User: The target is a dipeptidylpeptidase IV N-terminal domain-containing protein from unclassified Spirochaetota, possibly just one domain of it.

Target sequence: MELDHPIYRNNEDSSAEREPVFSPDGSKCAFRYRDNGIWYVNVGDEVFGGYDWVQTPRFSDDSESFGFIYKKDGLTYLNINGKIFGGYQHFAFRFVETHRVVMVYEHEGDIYIDEL

Starting minibinder sequence: HSRRRRVRVTILSLTIEREGRNVVIRFRALVEIAGKIYRVSARIVVSDRALADLSDPRRRLERLLSYAIQVLKELIIEAFETGRPEVSADVVIN

Predicted starting complex, target first:
């Protein structure tokens, strides 16, 4: 199990970390990087970012979707295919059964499990 | 409309102990979702390298607890999606 918690990766993740992840069909490449302390994600030709921290992106098993958790201004968000969910204290997600998105998050002191 | 369900977590045990060059986090918890109870557990081995940038014991503890929280959330997802009443993880962090 890989953990991308921002506190624990910053020192090993100098400004040029480029560990690409490929979609299962090999058609897309995604990676995170840091520039002047600001985090970004590249997915194919798209760039996302301006984040306080971001996890390494993930692809769905059918290669059609990407997703990643990021932090901005003390809250956590999920970006799935460019759509943003969140503003939560804690957030985790997984692609399930090729493309379903299941997430667990903490909101207003309670823990929830939810599906997109 | 959301398919959101509340999750209740009861920590049964949580230990953090040094074992050689590693710190090992072990926890067991009950997770209740929609009236069903799952037993989740984990063993998380954290190398000295993963903590090398922190000298403050409070910051080291916070980081270790963050690892446990992250693993717990992943186990909640796994338990719910598989329906298995007991799920566990054995995790190495370097």
């Amino acid at each position: 199990m890989e953990l991308d918690h921002p506190i624990y990766r910053n020192n090993e993740d100098s400004s040029a970390e480029r560990e690409p992840v490929f979609s299962p069909d090999g058609s897309k490449c995604a990676f995170r990087y840091r520039d002047n302390g600001i985090w970004y994600v590249n997915v194919g030709d798209e760039v996302f970012g301006g984040y306080d921290w971001v996890q390494t992106p993930r692809f769905s098993d059918d290669s059609e979707s990407f997703g990643f958790i990021y932090k901005k201004d003390g809250l956590t968000y999920l970006n799935i295919n460019g759509k943003i969910f969140g503003g939560y204290q804690h957030f985790a997600f997984r692609f399930v059964e090729t493309h379903r998105v299941v997430m667990v998050y903490e909101h207003e002191g309670d823990i929830y499990i939810d599906e997109l | 409309h959301s398919r959101r369900r509340r999750v209740r977590v009861t920590i049964l045990s949580l230990t953090i102990e040094r074992e050689g060059r590693n710190v090992v986090i072990r926890f067991r918890a009950l997770v209740e979702i929609a009236g069903k109870i799952y037993r989740v557990s984990a063993r998380i081995v954290v190398s000295d390298r993963a903590l090398a940038d922190l000298s403050d014991p409070r910051r080291r503890l916070e980081r270790l607890l963050s690892y446990a929280i992250q693993v717990l959330k992943e186990l909640i997802i796994e338990a719910f999606e598989t329906g298995r009443p007991e799920v566990s993880a054995d995790v190495v962090i370097n």

Reply: Every structure and outcome here is a prediction, and none rests on a binding measurement.

User: What does E to V at position 81, in the binder's first helix, do?

Reply: It is predicted to strengthen binding. The glutamate lies against target V96 and V102 and forms a salt bridge with R100, but it also sits near the like-charged E97. Valine gives up the bridge and keeps the nonpolar contacts. Relief from repulsion and a better match to the target's valines probably outweigh the loss. This candidate becomes the current lead.

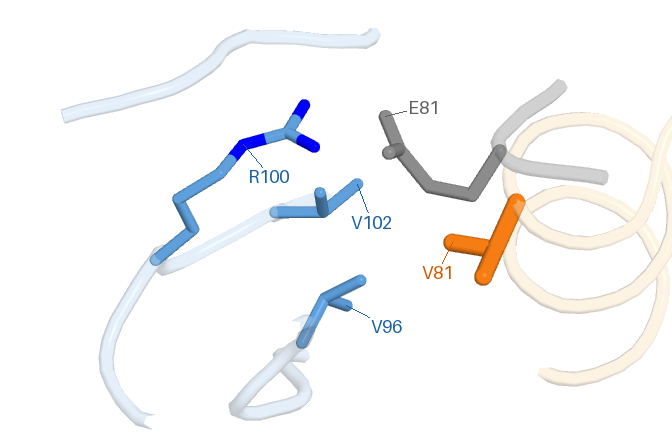
E to V at position 81 (old side chain gray, new orange), with target V96, R100 and V102 in blue. The close-ups each come from a single predicted structure, whose polar contacts are dashed; a bond that most other predictions lack is treated as absent in the text.

User: What about I to M at position 93, in the binder's fourth strand?

Reply: Predicted binding is about the same, so the current lead stays. Isoleucine rests against target Y8, whereas methionine reaches L3, and binder Y67 loses touch with target I7. Trading one hydrophobic partner for another appears to bring no net benefit.

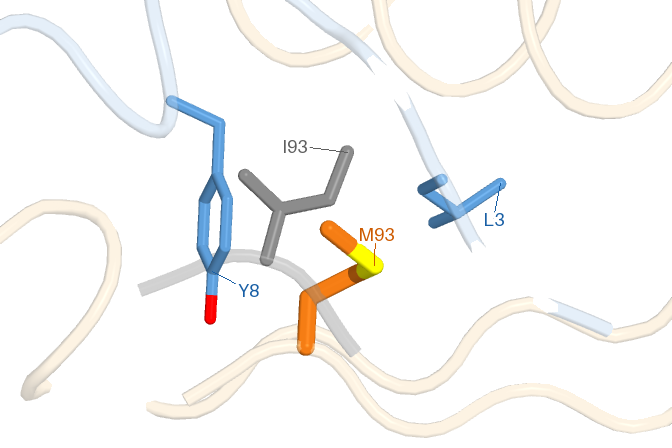
I to M at position 93, with target L3 and Y8.

User: And V to Q at position 7, in the binder's N-terminal loop?

Reply: Computed binding goes down sharply, and the edit is dropped. Both residues make a backbone hydrogen bond with target I111 and lie against I111, Y112 and I113. The likely difference is chemical: glutamine brings a polar amide into a hydrophobic patch that suits valine. Contacts also rearrange elsewhere, with binder I33 leaving target I113 and binder V81 leaving target V102.

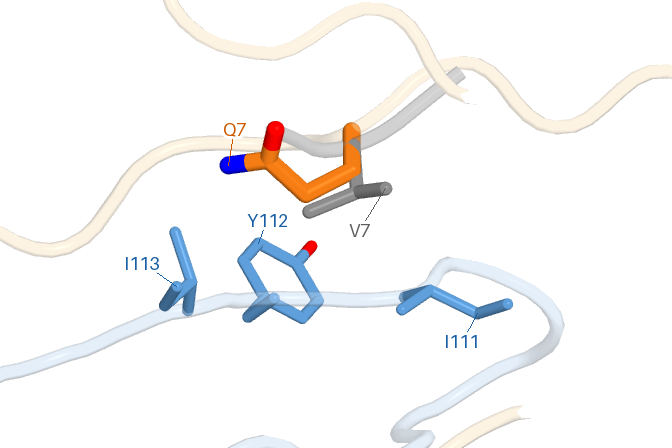
V to Q at position 7, with target I111, Y112 and I113.

User: How does I to M at position 69, in the first helix, fare?

Reply: It leaves predicted binding essentially unchanged and is not kept. Isoleucine sits against target H90, while methionine only grazes H90, E106 and I111. Binder Q70 gains a hydrogen bond to the backbone of target F91, which may offset the looser fit.

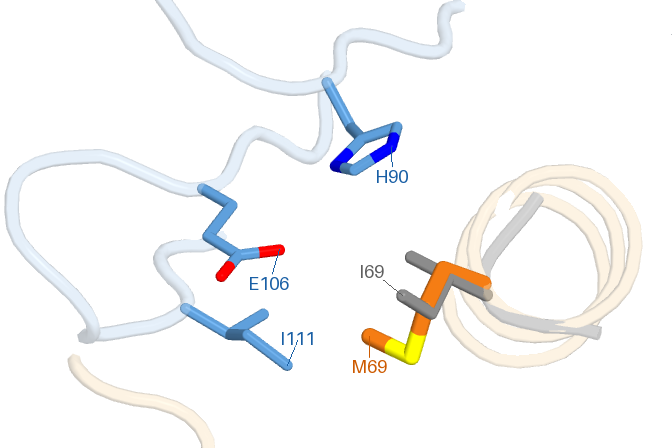
I to M at position 69, with target H90, E106 and I111.

User: What happens with R to K at position 4, in the N-terminal loop?

Reply: Computed binding holds about level, so arginine stays. It lies along target Y112 and D114. Lysine keeps the Y112 contact and hydrogen-bonds to D114 through its backbone, as the binder settles into a different placement. Both side chains are long, flexible and positive, which may make them interchangeable here.

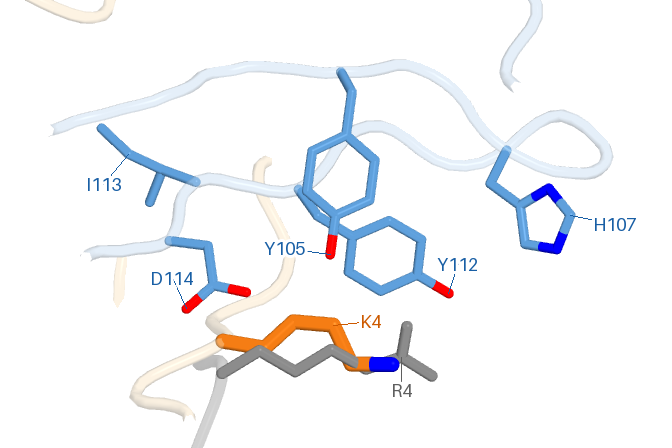
R to K at position 4, with target Y105, H107, Y112, I113 and D114.

User: And R to F at that same position?

Reply: This edit is predicted to weaken binding and is set aside. Phenylalanine still touches target Y112 and D114 and adds a backbone hydrogen bond to D114, so its own contacts do not explain the drop. Since lysine is tolerated, a reasonable inference is that this spot beside an acidic residue prefers a flexible, positive side chain to a rigid, neutral ring.

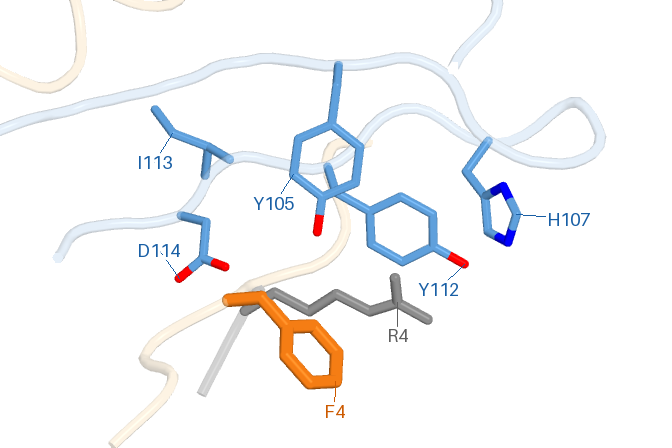
R to F at position 4, with target Y105, H107, Y112, I113 and D114.

User: What comes of N to R at position 94, the binder's last residue?

Reply: Predicted binding hardly moves, and the current lead stands. Asparagine only brushes target Y8, and arginine only brushes target R9. The end of the chain seems too loosely engaged for the added charge to matter.

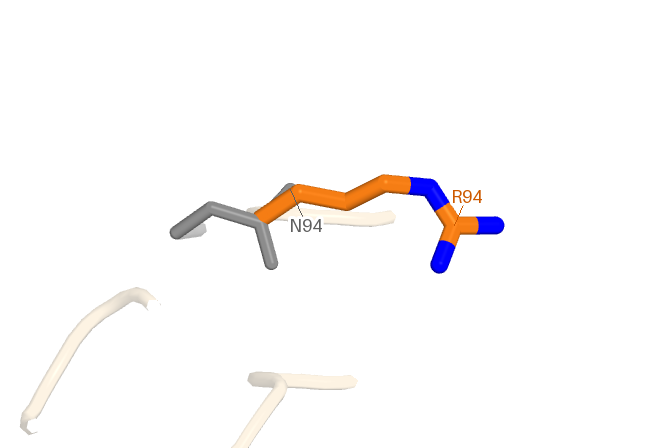
N to R at position 94, with no target residue near enough to draw.

User: What about R to G at position 63, in the first helix?

Reply: There is no real change in computed binding, so the edit is not adopted. Arginine leans against target I7. Glycine has no side chain to do that, but its backbone hydrogen-bonds to target Y8. Either the new bond compensates or the original contact contributes little.

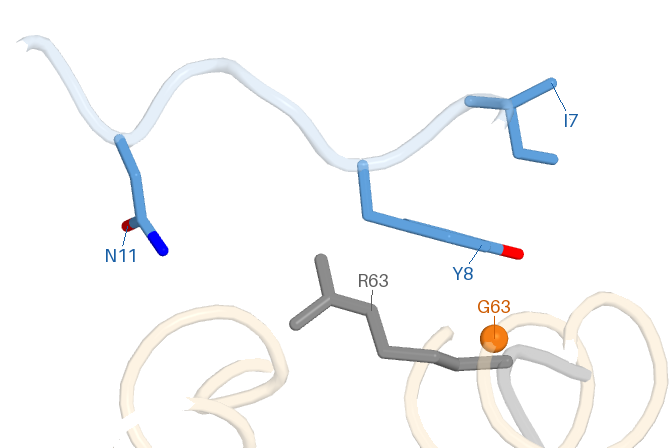
R to G at position 63, with target I7, Y8 and N11.

User: How does S to V at position 66, about a turn along that helix, compare?

Reply: Predicted binding is comparable, and serine stays. It contacts target I7, whereas valine makes only a glancing contact with Y8. The extra hydrophobic bulk apparently finds no snug place on the target's N-terminal segment.

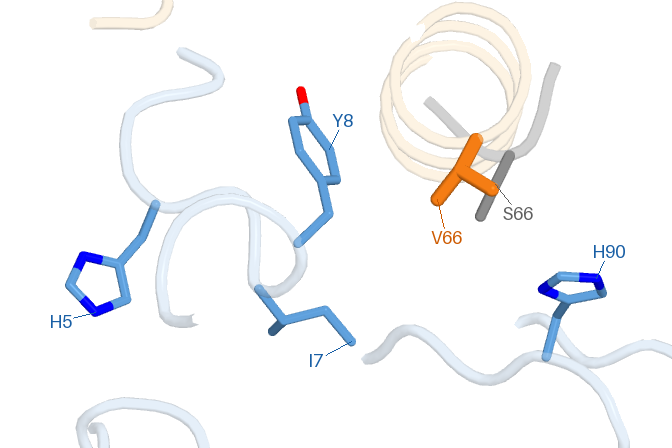
S to V at position 66, with target H5, I7, Y8 and H90.

User: What does I to R at position 69 do?

Reply: Computed binding goes up. Arginine keeps isoleucine's contact with target H90, adds a hydrogen bond to it and forms a salt bridge with E106, while the binder repositions. Methionine, also long but uncharged, brings no gain here, which suggests that the charged, hydrogen-bonding tip is what suits this histidine and glutamate. This candidate is now the current lead.

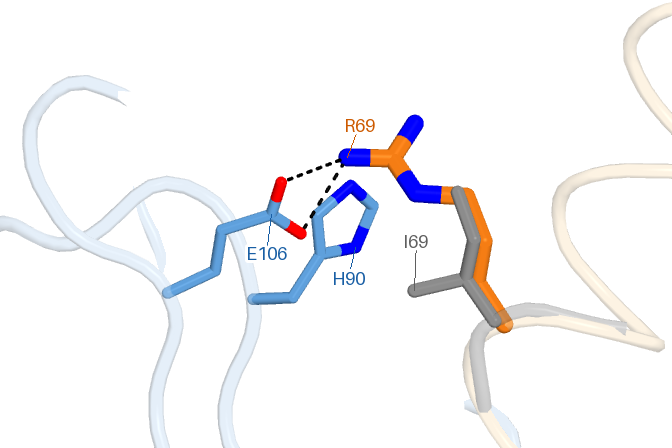
I to R at position 69, with target H90 and E106.

User: And R to Y at position 5, in the N-terminal loop?

Reply: Predicted binding is weaker, so arginine remains. Tyrosine preserves the backbone hydrogen bond with target I113 and also rests against that residue, and the binder sits differently on the target. The contacts offer no clear explanation, though losing a positive charge near the target's acidic C-terminal end could play a part.

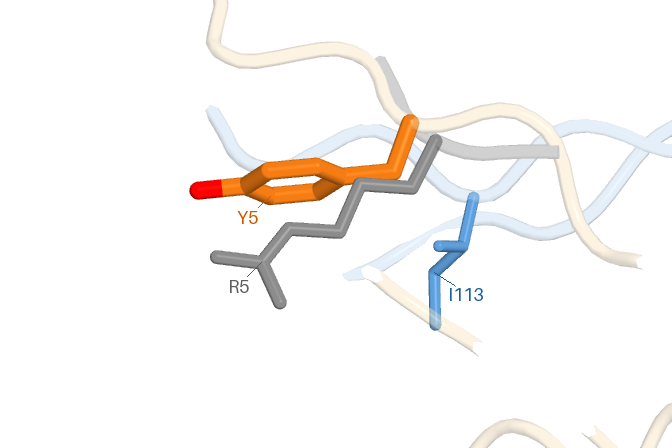
R to Y at position 5, with target I113.

User: What about K to V at position 73, in the first helix?

Reply: It is predicted to strengthen binding greatly. Lysine stretches across target H90, V104 and E106, forming a salt bridge with E106. Valine instead nestles against F91, A92 and V104. The binder moves, its Q70 gaining a hydrogen bond to target H90 and its I76 reaching target I111. A compact nonpolar side chain probably lets the helix seat better on these strands, and binder R69 is still there to pair with E106. This candidate takes over as the current lead.

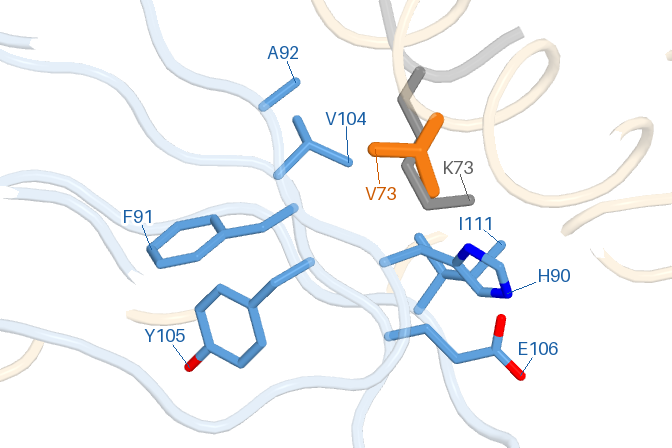
K to V at position 73, with target H90, F91, A92, V104, Y105, E106 and I111.

User: What if that position then goes from V to R?

Reply: Computed binding goes down, and valine is retained. Arginine touches target H90 and V104, as lysine does, and gives up F91 and A92. The binder shifts, and target H90 loses both its contact with binder R69 and its hydrogen bond with binder Q70. Long, charged side chains seem to fit this hydrophobic site less well than valine.

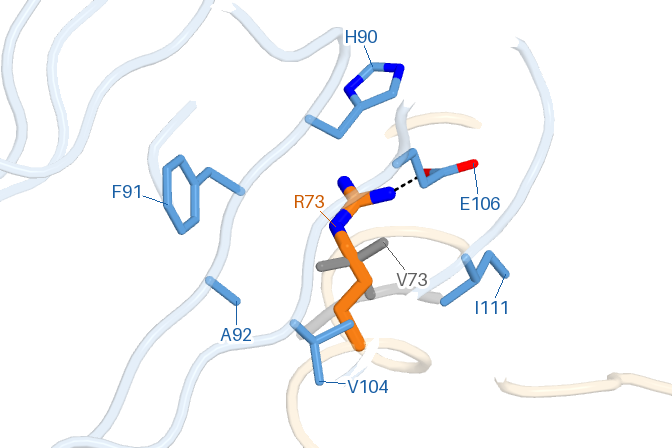
V to R at position 73, with target H90, F91, A92, V104, E106 and I111.

User: How does N to M at position 94 turn out?

Reply: Predicted binding is much as before, and the current lead is unchanged. Asparagine now just skims target N10, and methionine makes no consistent contact. Together with the arginine result, this suggests that the binder's last side chain has little influence.

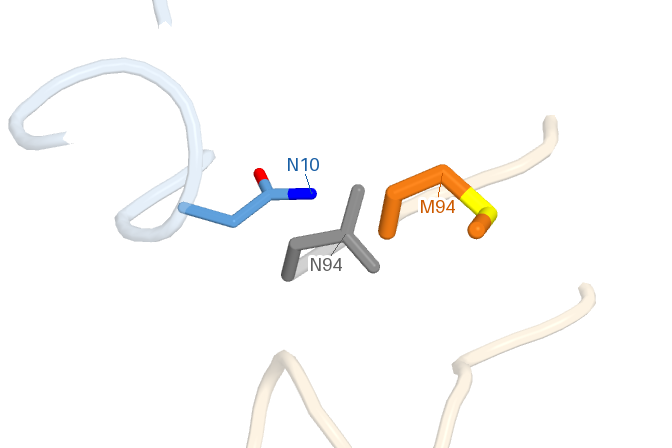
N to M at position 94, with target N10.

User: What about F to H at position 80, in the first helix?

Reply: Computed binding stays roughly even, and phenylalanine is kept. It covers target V102 and I113, whereas the smaller, more polar histidine holds only I113. Binder H1 picks up a hydrogen bond to target D114. That bond and the retained ring contact may make up for the loss.

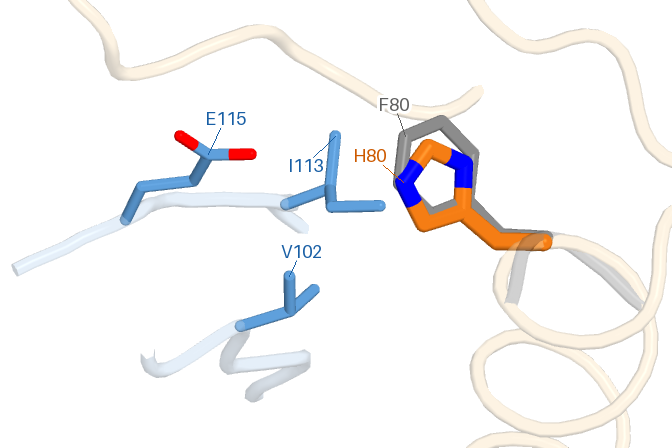
F to H at position 80, with target V102, I113 and E115.

User: And S to H at position 2, near the binder's N-terminus?

Reply: It makes little difference to predicted binding and is not carried forward. Serine hydrogen-bonds to target D114, while histidine only lightly touches D114 and E115. A hydrogen bond near a chain end probably adds little, since water can readily replace it.

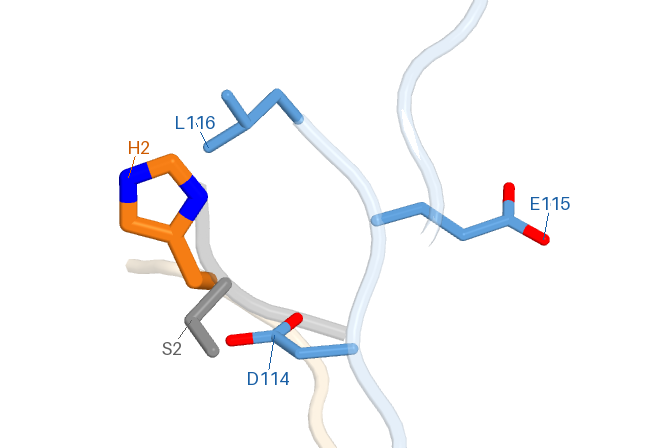
S to H at position 2, with target D114, E115 and L116.

User: What does R to Q at position 49, in a binder loop, do?

Reply: Computed binding is effectively unaltered, so the current lead holds. This arginine forms a salt bridge with target E12 in the starting design, but it has no lasting target contact in the current lead. Glutamine has none either, so there is apparently little to gain or lose.

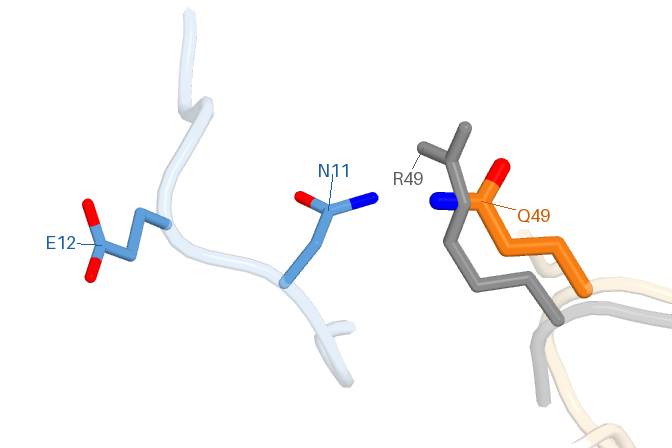
R to Q at position 49, with target N11 and E12.

User: What about R to L at position 6, in the N-terminal loop?

Reply: Predicted binding is similar, and arginine stays. It forms a salt bridge with target D110 and lies against Y112. Leucine loses the bridge but touches both residues, while binder R69 gains contact with target I111 and binder Q70 with target Y8. The added packing may balance the lost charge pair.

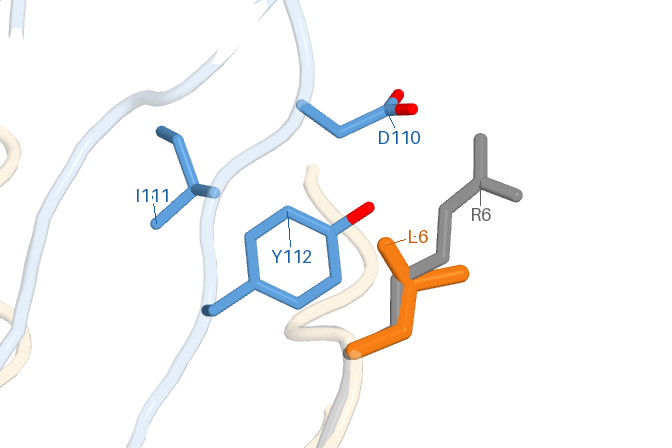
R to L at position 6, with target D110, I111 and Y112.

User: Which design comes out best overall?

Reply: The best carries E to V at position 81, I to R at position 69 and K to V at position 73. Its predicted binding is far stronger than the starting design's, and its interface is modelled with confidence.

Final sequence: HSRRRRVRVTILSLTIEREGRNVVIRFRALVEIAGKIYRVSARIVVSDRALADLSDPRRRLERLLSYARQVLVELIIEAFVTGRPEVSADVVIN

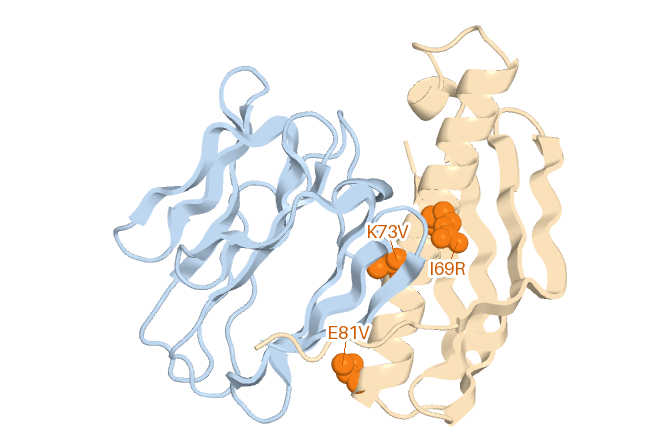
The whole final complex, with the target pale blue, the binder pale orange and side chains that differ from the start as orange spheres.

User: What does this target want from a binder?

Reply: The predictions favor a helix laid over the target's hydrophobic strands, with compact nonpolar side chains at binder position 73, facing target F91, A92 and V104, and at position 81, near V96. Binder I76 and I77 fill out this surface, though no edit tests them. Alongside it, arginine at binder position 69 suits target H90 and E106.

They also favor an extended segment that pairs its backbone with target I111 and I113 through binder positions 7 and 5. Position 7 does much better with nonpolar valine, position 5 prefers arginine to tyrosine, and position 4 accepts arginine or lysine beside target Y112 and D114.

The choices to avoid are glutamine at binder position 7, long charged side chains at 73, glutamate at 81 near target E97, and the aromatic residues tried at 4 and 5. The edits tried at binder positions 2, 6, 49, 63, 66, 80, 93 and 94 barely alter predicted binding. Salt bridges are worth judging case by case: the predictions favor adding one at position 69, but giving them up for better-matched nonpolar side chains at 73 and 81.